Mutating a minibinder against (S)-2-haloacid dehalogenase 4A

The surface covered by this binder consisted of a short strand and the helices and loops around it, on (S)-2-haloacid dehalogenase 4A from Actinomycetes. It mixed nonpolar side chains with charged and polar ones. The binder was a helical miniprotein of 70 residues. All structures and binding effects described here were computed, not measured.

The target sequence, possibly one domain of the enzyme: MLCVFDINETLLDLAPLDDVFGSAEARRAWFAQVIHTALTITATGGYRDFAAIAGAAADEDVRPKVGPVLRGLPAHPDVPGGLTRLREAGFTLVALGNSPLATIEAQMSNSGLRDHFTAVFSAEQAGALKPAAAPYRTVLGAYPGQDAIMIAAHGWDIAGAAAAGLRTAFVERPGQRQLPGGPTADFSAPDIEVLATKLIEAGTAR

The starting binder: QEDFDLSAEGLAEFLAELREENPDFADFFERLASQYLRYAERGEADAPESRVLRRQLNEHIRAFLERLSQ

Computed backbone of the complex, before any changes:
């Protein structure tokens, strides 16, 4: 089975950005604006570099700090162990993010997660941001004939993946919820360690 | 483990095969390849950005060929 991981918030802890914006609330508001802008651009048939959106949503005095902190975000404590358990159980792990490829590679290297992943994918080369279909279909096309599951802490990502035909797993990171009235993920767990247990047990039960 | 032919000709041959198999992945791969080839055409094949693209291209080719054994 192919596990497709979202990166920001799902694998990487955004909390270091709280200091850049002055509070957790301000950082959450900034990230919500980034997502809302990305969704709006995508829904109107456009494309814009996700890093450019992230920068434009930040005030000029904090903007220069966003990129460096974002590239250095740590993994959540549950992530390395959970990824190891999935790999040892025979799952193939890939990442799919909206950030530019260079940003994703830096994040994966700096967090120490890169070696867990067979490949990393960016919506940049797909020519459309998630939740448009193209990023998800790109991953499915690279791994033909495999059952694939999207693992994400964001309701819009779960919805995009489900619409593209992936199975879905929601990671219940603080402050994140599945979309009200939207699709419910096939799995949910409070973190990646618990999710790994659920996915391994489900694979064994087949 | 070997590096694949990442010349314009080598990448074009692989892209032709991808287009028959999966158009969305072929479009993705073509964008990735085009970014890499622009560095190579400028004599910048060893730049850090180009090395990332080269690693990505080799990883995707290897994974596709390993999965698509028919």
């Amino acid at each position: 089975m192919l596990c497709v991981f979202d990166i920001n918030e799902t694998l990487l802890d955004l909390a270091p950005l709280d200091d850049v914006f002055g509070s957790a609330e301000a950082r959450r508001a900034w990230f919500a604006q980034v997502i809302h802008t990305a969704l709006t651009i995508t829904a109107t048939g456009g494309y814009r570099d996700f890093a450019a959106i992230a920068g434009a949503a930040a005030d000029e005095d904090v903007r220069p700090k966003v990129g460096p902190v974002l590239r250095g975000l740590p993994a959540h404590p549950d992530v390395p162990g959970g990824l190891t358990r999935l790999r040892e159980a025979g799952f193939t792990l890939v990442a799919l993010g909206n950030s530019p490829l260079a940003t994703i590679e830096a994040q994966m290297s700096n967090s120490g997660l890169r070696d867990h992943f067979t490949a990393v994918f960016s919506a940049e080369q797909a020519g459309a941001l998630k939740p448009a279909a193209a990023p998800y279909r790109t991953v499915l096309g690279a791994y033909p004939g495999q059952d694939a599951i999207m693992i994400a802490a964001h309701g819009w990502d779960i919805a995009g993946a489900a619409a593209a035909g992936l199975r879905t797993a929601f990671v219940e990171r603080p402050g994140q919820r599945q979309l009200p009235g939207g699709p419910t993920a096939d799995f949910s767990a409070p973190d990646i360690e618990v999710l790994a247990t659920k996915l391994i047990e489900a694979g064994t039960a087949r | 483990q070997e590096d694949f032919d990442l010349s314009a000709e080598g990448l074009a041959e692989f892209l032709a095969e991808l287009r028959e198999e999966n158009p969305d992945f072929a479009d993705f791969f073509e964008r990735l390849a085009s970014q890499y080839l622009r560095y190579a055409e400028r004599g910048e094949a060893d730049a850090p950005e180009s090395r990332v693209l080269r690693r990505q291209l080799n990883e995707h080719i290897r994974a596709f060929l390993e999965r698509l054994s028919q």

Each variant was built from, and compared with, the best binder found up to that point, called the working design.

The first variant was F28Y/V52I. Binder Phe28, in helix 2, lay against target Phe121, Gln125, Ala126 and Thr138, while Val52, in helix 3, touched target Glu105. The predicted verdict was a much improved binder. Tyr28 kept the ring's contacts and added a hydrogen bond to the backbone of target Ser122, and the longer Ile52 reached target Leu101 as well. A well-placed hydroxyl and extra nonpolar contact could both have helped, and the pair was carried forward.

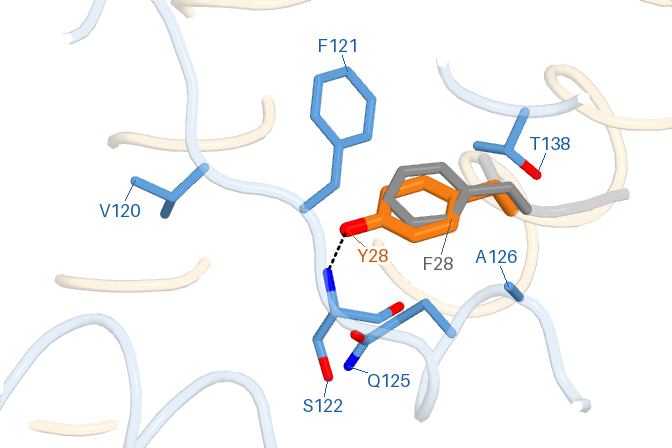
F28Y, with the old side chain in gray, the new one in orange, and target residues including Phe121, Ser122 and Gln125 in blue. Dashes in these pictures mark polar contacts in a single prediction; the discussion ignores those that don't recur across predictions.

D24N/L53K changed binder Asp24, a helix 2 residue salt-bridged to target Arg137, and Leu53 in helix 3, which grazed target Leu101. Predicted affinity stood far below that of the working design. Asn24 still touched Arg137 but had no charge to pair with it, and Lys53 found no lasting partner. Hydrogen bonds from binder Gln56 and Arg67 to the target backbone also disappeared. The broken salt bridge was a plausible cause, though Lys53 may have contributed.

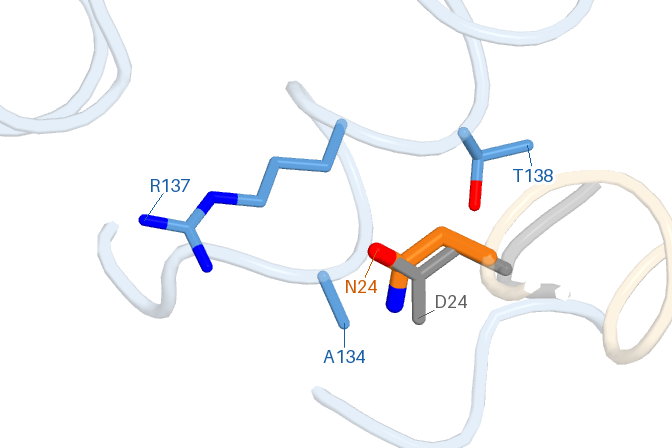
D24N beside target Ala134, Arg137 and Thr138.

Q35R replaced a helix 2 glutamine that hydrogen-bonded to target Gln125. The binder showed a computed loss in affinity relative to the working design. Arg35 kept the bond, but binder Arg31 no longer rested against Gln125, and Arg67 lost its bond to the backbone of target Ala142. A second arginine one turn from Arg31 may have crowded or repelled it.

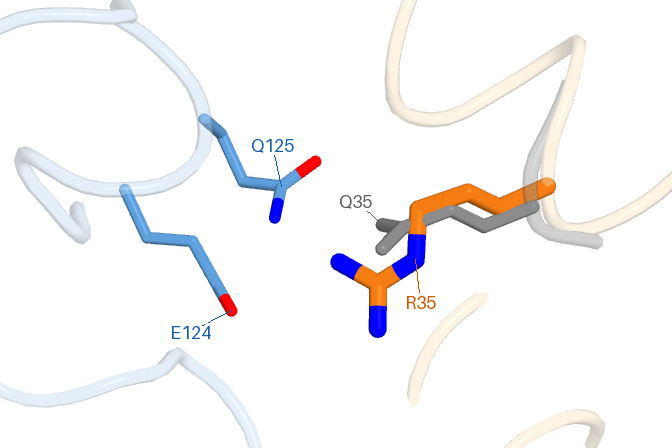
Q35R beside target Glu124 and Gln125.

R67A shortened a helix 3 arginine that bonded to the backbone of target Ala142 and touched target Pro144. The mutation was predicted to improve binding greatly, and it joined the working design. Ala67 sat against target Tyr143 and Pro144. Binder Ala63 and Phe64 gained contact with target Tyr143 and Ala142, respectively, and Asn22 bonded to the backbone of target Gly141, although binder Leu32, Ile52 and Gln56 gave up contacts. The small side chain probably let this end of the helix settle closer to the target loop.

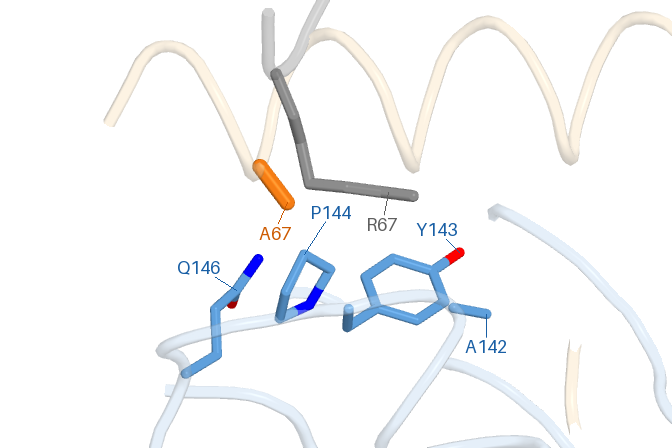
R67A beside target Ala142, Tyr143 and Pro144.

N22Q/E59T altered binder Asn22, the loop residue bonded to target Gly141, and Glu59 in helix 3, which formed a salt bridge with target Arg114. Set against the working design, the variant was predicted to bind more weakly. Gln22 touched Gly141 without the hydrogen bond, and Thr59 only brushed target Thr118 and Ala119. Either missing polar interaction could have accounted for the decline.

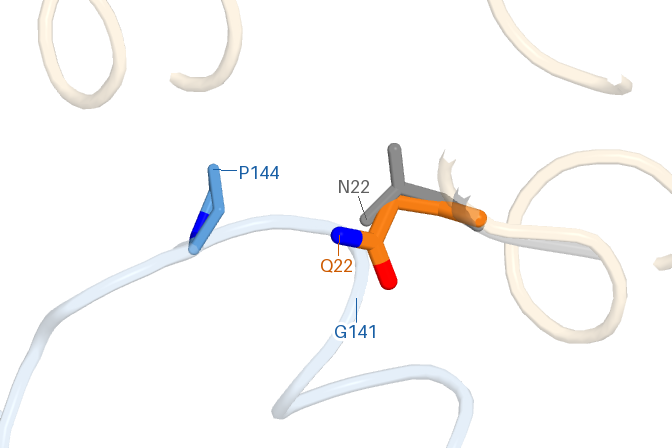
N22Q beside target Gly141 and Pro144.

L32E/Q56M involved binder Leu32 in helix 2, in light contact with target Leu101 and Gln125, and Gln56 in helix 3, which touched target Leu101 and hydrogen-bonded to target Glu105. The computed verdict was a badly impaired binder. Glu32 lay against Gln125, while Met56 met target Leu101 and Val120 and lost the hydrogen bond. Placing a carboxylate near nonpolar surface may have been costly, but this variant could not separate that from the change at position 56.

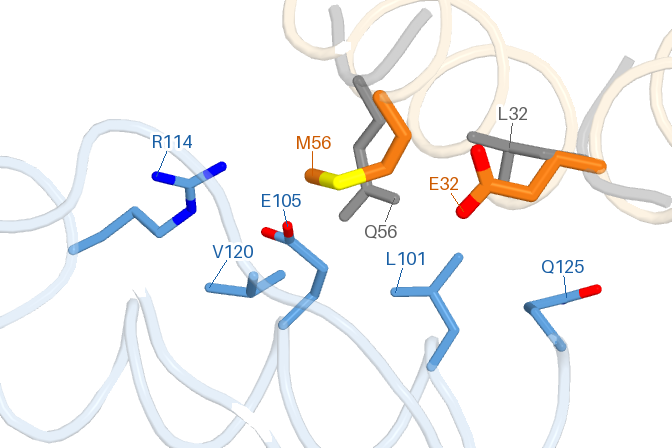
L32E/Q56M with target Leu101, Glu105, Val120 and Gln125.

Q56L changed only that glutamine, the partner of target Leu101 and Glu105. Modelled affinity stood about level with that of the working design, which was retained. Leu56 kept contact with Leu101 alone, binder Arg55 came against target Arg114, and Asn22 lost its backbone bond. The bond to Glu105 thus seemed dispensable, casting more suspicion on Glu32 in the previous variant.

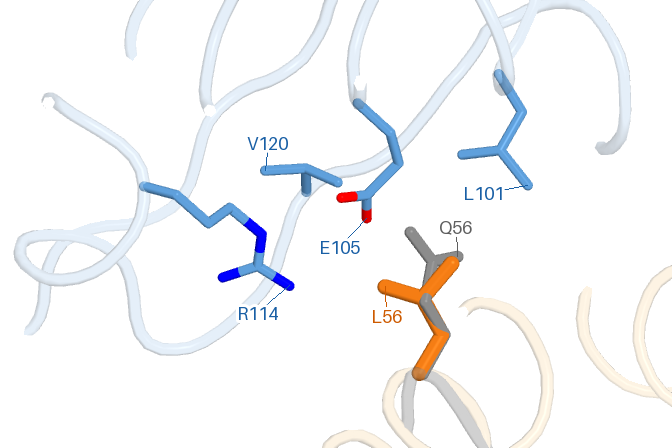
Q56L with target Leu101, Glu105, Arg114 and Val120.

D24S/Q56W/H60I replaced Asp24, which by then touched target Arg137 without a salt bridge, along with Gln56 and the helix 3 residue His60, which leaned on target Phe121. The binder showed a large predicted loss in affinity. It could not be placed reliably on the target, so no contacts were available to explain the result.

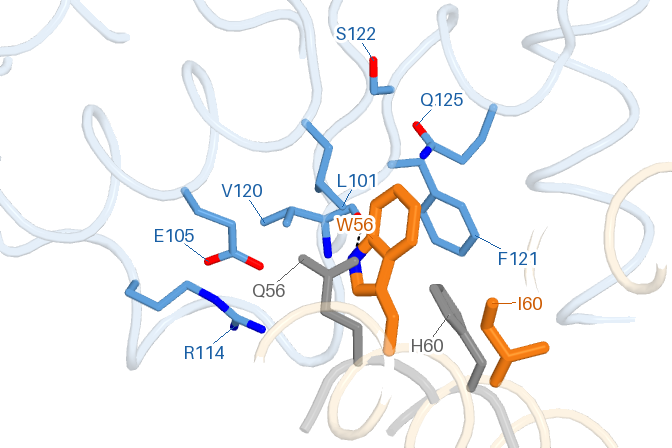
Q56W/H60I with target Leu101, Glu105 and Phe121.

E59I removed the binder glutamate paired with target Arg114. This was predicted to impair binding severely. Ile59 touched target Ala119 instead, while binder Asn22 lost its backbone bond and Ala67 lost contact with target Tyr143. Together with the earlier threonine variant, this suggested that an uncharged, branched side chain could not stand in for the salt bridge.

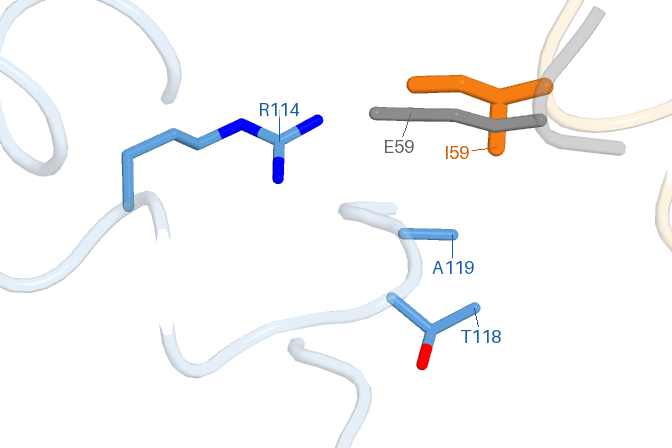
E59I beside target Arg114, Thr118 and Ala119.

N22Q/D24Q/F64Q put glutamine in place of Asn22, bonded to target Gly141, Asp24, next to target Arg137, and Phe64 in helix 3, which covered target Ala142 and Pro144. Compared with the working design, the variant was expected to bind far more weakly. Gln64 hydrogen-bonded to the backbone of Gly141 and Ala142, and Gln24 also reached target Ala134. However, Gln22 lacked the asparagine's bond, and binder Ala67 and Leu68 lost contact with target Tyr143 and Pro144, respectively. New hydrogen bonds must first displace water, and here they apparently did not repay the lost packing.

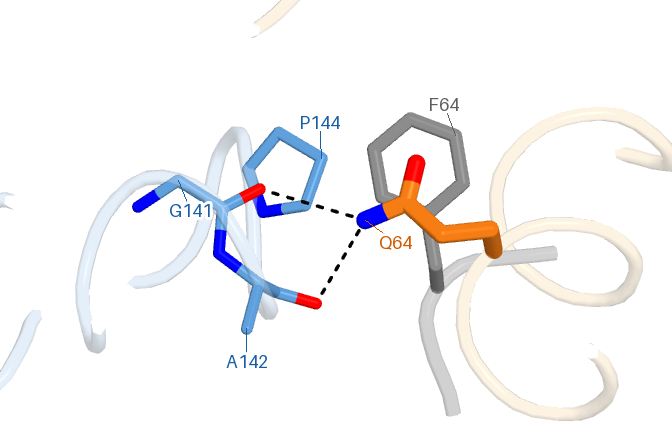
F64Q beside target Gly141, Ala142 and Pro144.

S50A/Q56S/A63G made three helix 3 residues smaller. Ser50 had no consistent partner, Gln56 met target Leu101 and Glu105, and Ala63 touched target Tyr143. The predicted verdict was an improved binder, and all three mutations were kept. Ala50 stayed off the interface, and Ser56 and Gly63 only skimmed it. Binder Phe25, Leu32 and Ile52 gained contact with target Thr138, Gln125 and Leu101, respectively, while target Glu105 lost its contact with Ile52 and its salt bridge to binder Arg55. Less bulk may have let the helices reseat, though no single mutation could be credited.

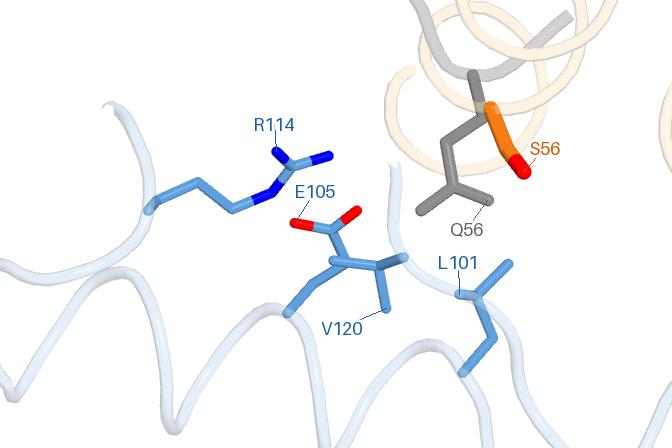
Q56S with target Leu101, Glu105, Arg114 and Val120.

Y28H/R55D exchanged the tyrosine bonded to target Ser122, and Arg55 in helix 3, which lay against the like-charged target Arg114. Computed affinity stood below that of the working design. His28 kept most of the ring contacts but bonded to the backbone of target Ala126 instead, and Asp55 made no stable contact. The shorter ring probably could not reach Ser122, and reversing the charge produced no salt bridge. Either change may have been responsible.

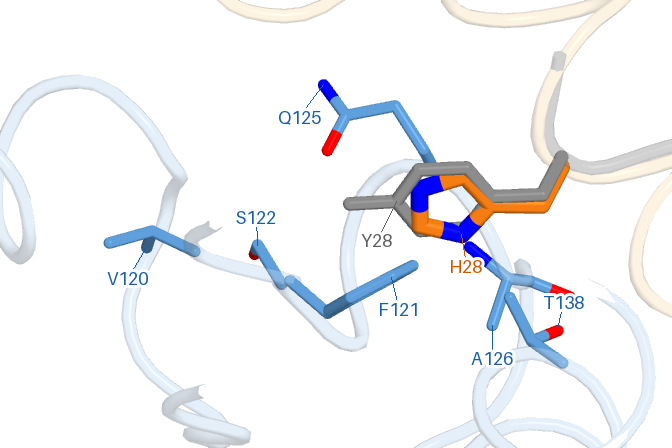
Y28H among target Phe121, Ser122, Gln125, Ala126 and Thr138.

R31W replaced a helix 2 arginine that lay along target Gln125 and hydrogen-bonded to the backbone there and at Ala126. The binder showed a modelled loss in affinity. Trp31 still touched Gln125, but the backbone bonds vanished, as did the bond from binder Gln35. A rigid indole apparently could not reproduce the reach and multiple donor groups of arginine.

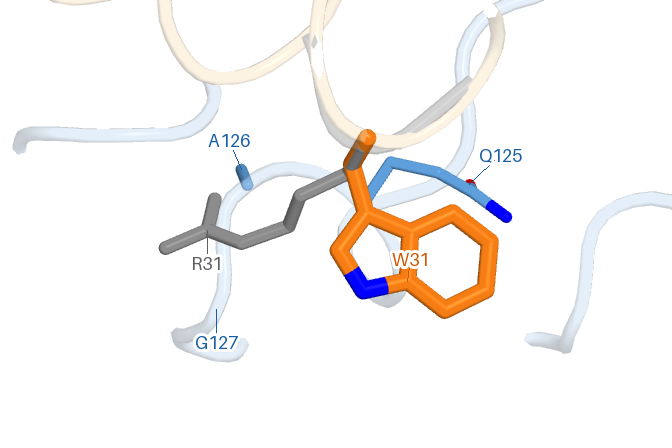
R31W beside target Gln125, Ala126 and Gly127.

D24V/Y28L/R31K changed a stripe of helix 2, with Asp24 facing target Arg137, Tyr28 against target Phe121 and its neighbours, and Arg31 bonded to target Gln125 and Ala126. The combination was predicted to weaken binding greatly. The modelled arrangement was too uncertain to interpret, although losing both the tyrosine and the arginine was a plausible cause.

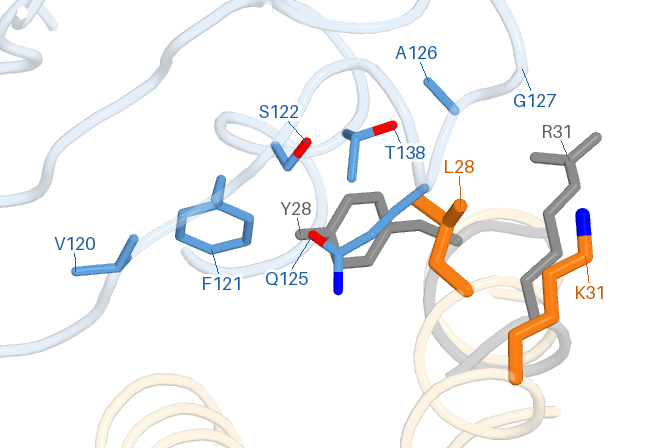
Y28L/R31K with target Phe121, Ser122, Gln125 and Ala126.

D24P/F64W altered Asp24, beside target Arg137, and Phe64, over target Ala142 and Pro144. Against the working design, the variant was computed to bind less tightly. Both new residues kept those partners, while binder Phe25 lost contact with target Thr138. The contacts explained little, though proline or the larger ring might have shifted a helix.

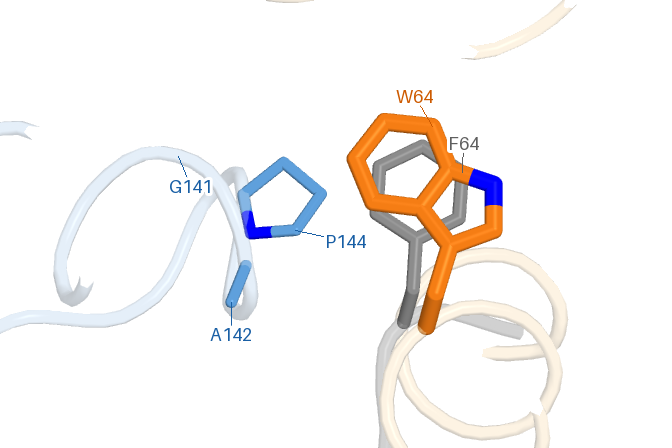
F64W beside target Gly141, Ala142 and Pro144.

F25Q/R31S replaced Phe25 in helix 2, which rested on target Thr138, Gly141 and Ala142, and Arg31, bonded to target Gln125 and Ala126. With these mutations, predicted binding went down sharply. Gln25 retained only Ala142, adding a bond to its backbone, and Ser31 touched Gln125 without the arginine's bonds. Binder Phe64 and Ala67 lost contacts around the target loop, while Ile52 and Arg55 regained target Glu105. Phe25 may have supported the neighbouring packing, but the loss of Arg31 probably mattered too.

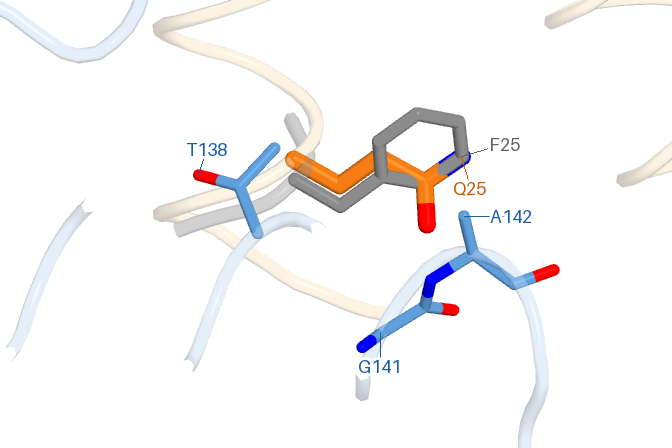
F25Q beside target Thr138, Gly141 and Ala142.

The best design overall carried F28Y/S50A/V52I/Q56S/A63G/R67A. It was predicted to bind far better than the starting binder, and its interface was modelled with confidence.

Its sequence: QEDFDLSAEGLAEFLAELREENPDFADYFERLASQYLRYAERGEADAPEARILRRSLNEHIRGFLEALSQ

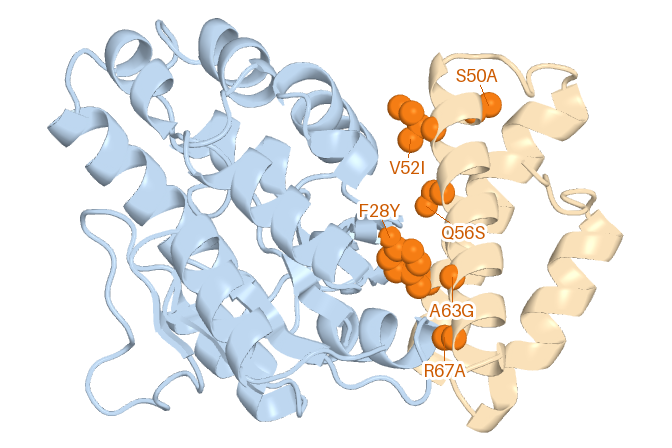
The final complex, with the target in pale blue, the binder in pale orange, and side chains that differ from the start as orange spheres.

Against this target, the predictions favored an aromatic centre flanked by specific polar contacts. On binder helix 2, that meant tyrosine at 28 to meet target Phe121 and the Ser122 backbone, phenylalanine at 25 over target Thr138, Gly141 and Ala142, and arginine at 31 with glutamine at 35 to hydrogen-bond around target Gln125. On helix 3, they favored glutamate at 59 opposite target Arg114 and a small side chain at 67 beside target Tyr143 and Pro144. The preferences at 31, 35, 59 and 67 rested on single mutations. The others came from combined changes, as did the support for binder Asn22, Asp24, Ile52, His60 and Phe64, and for small residues at 56 and 63.

The predictions disfavored variants that traded the binder's interface phenylalanines for glutamine, removed the charge at 59 or the backbone bonds of Arg31, or placed arginine at 35 or 67. Less certainly, they argued against an acid at 32.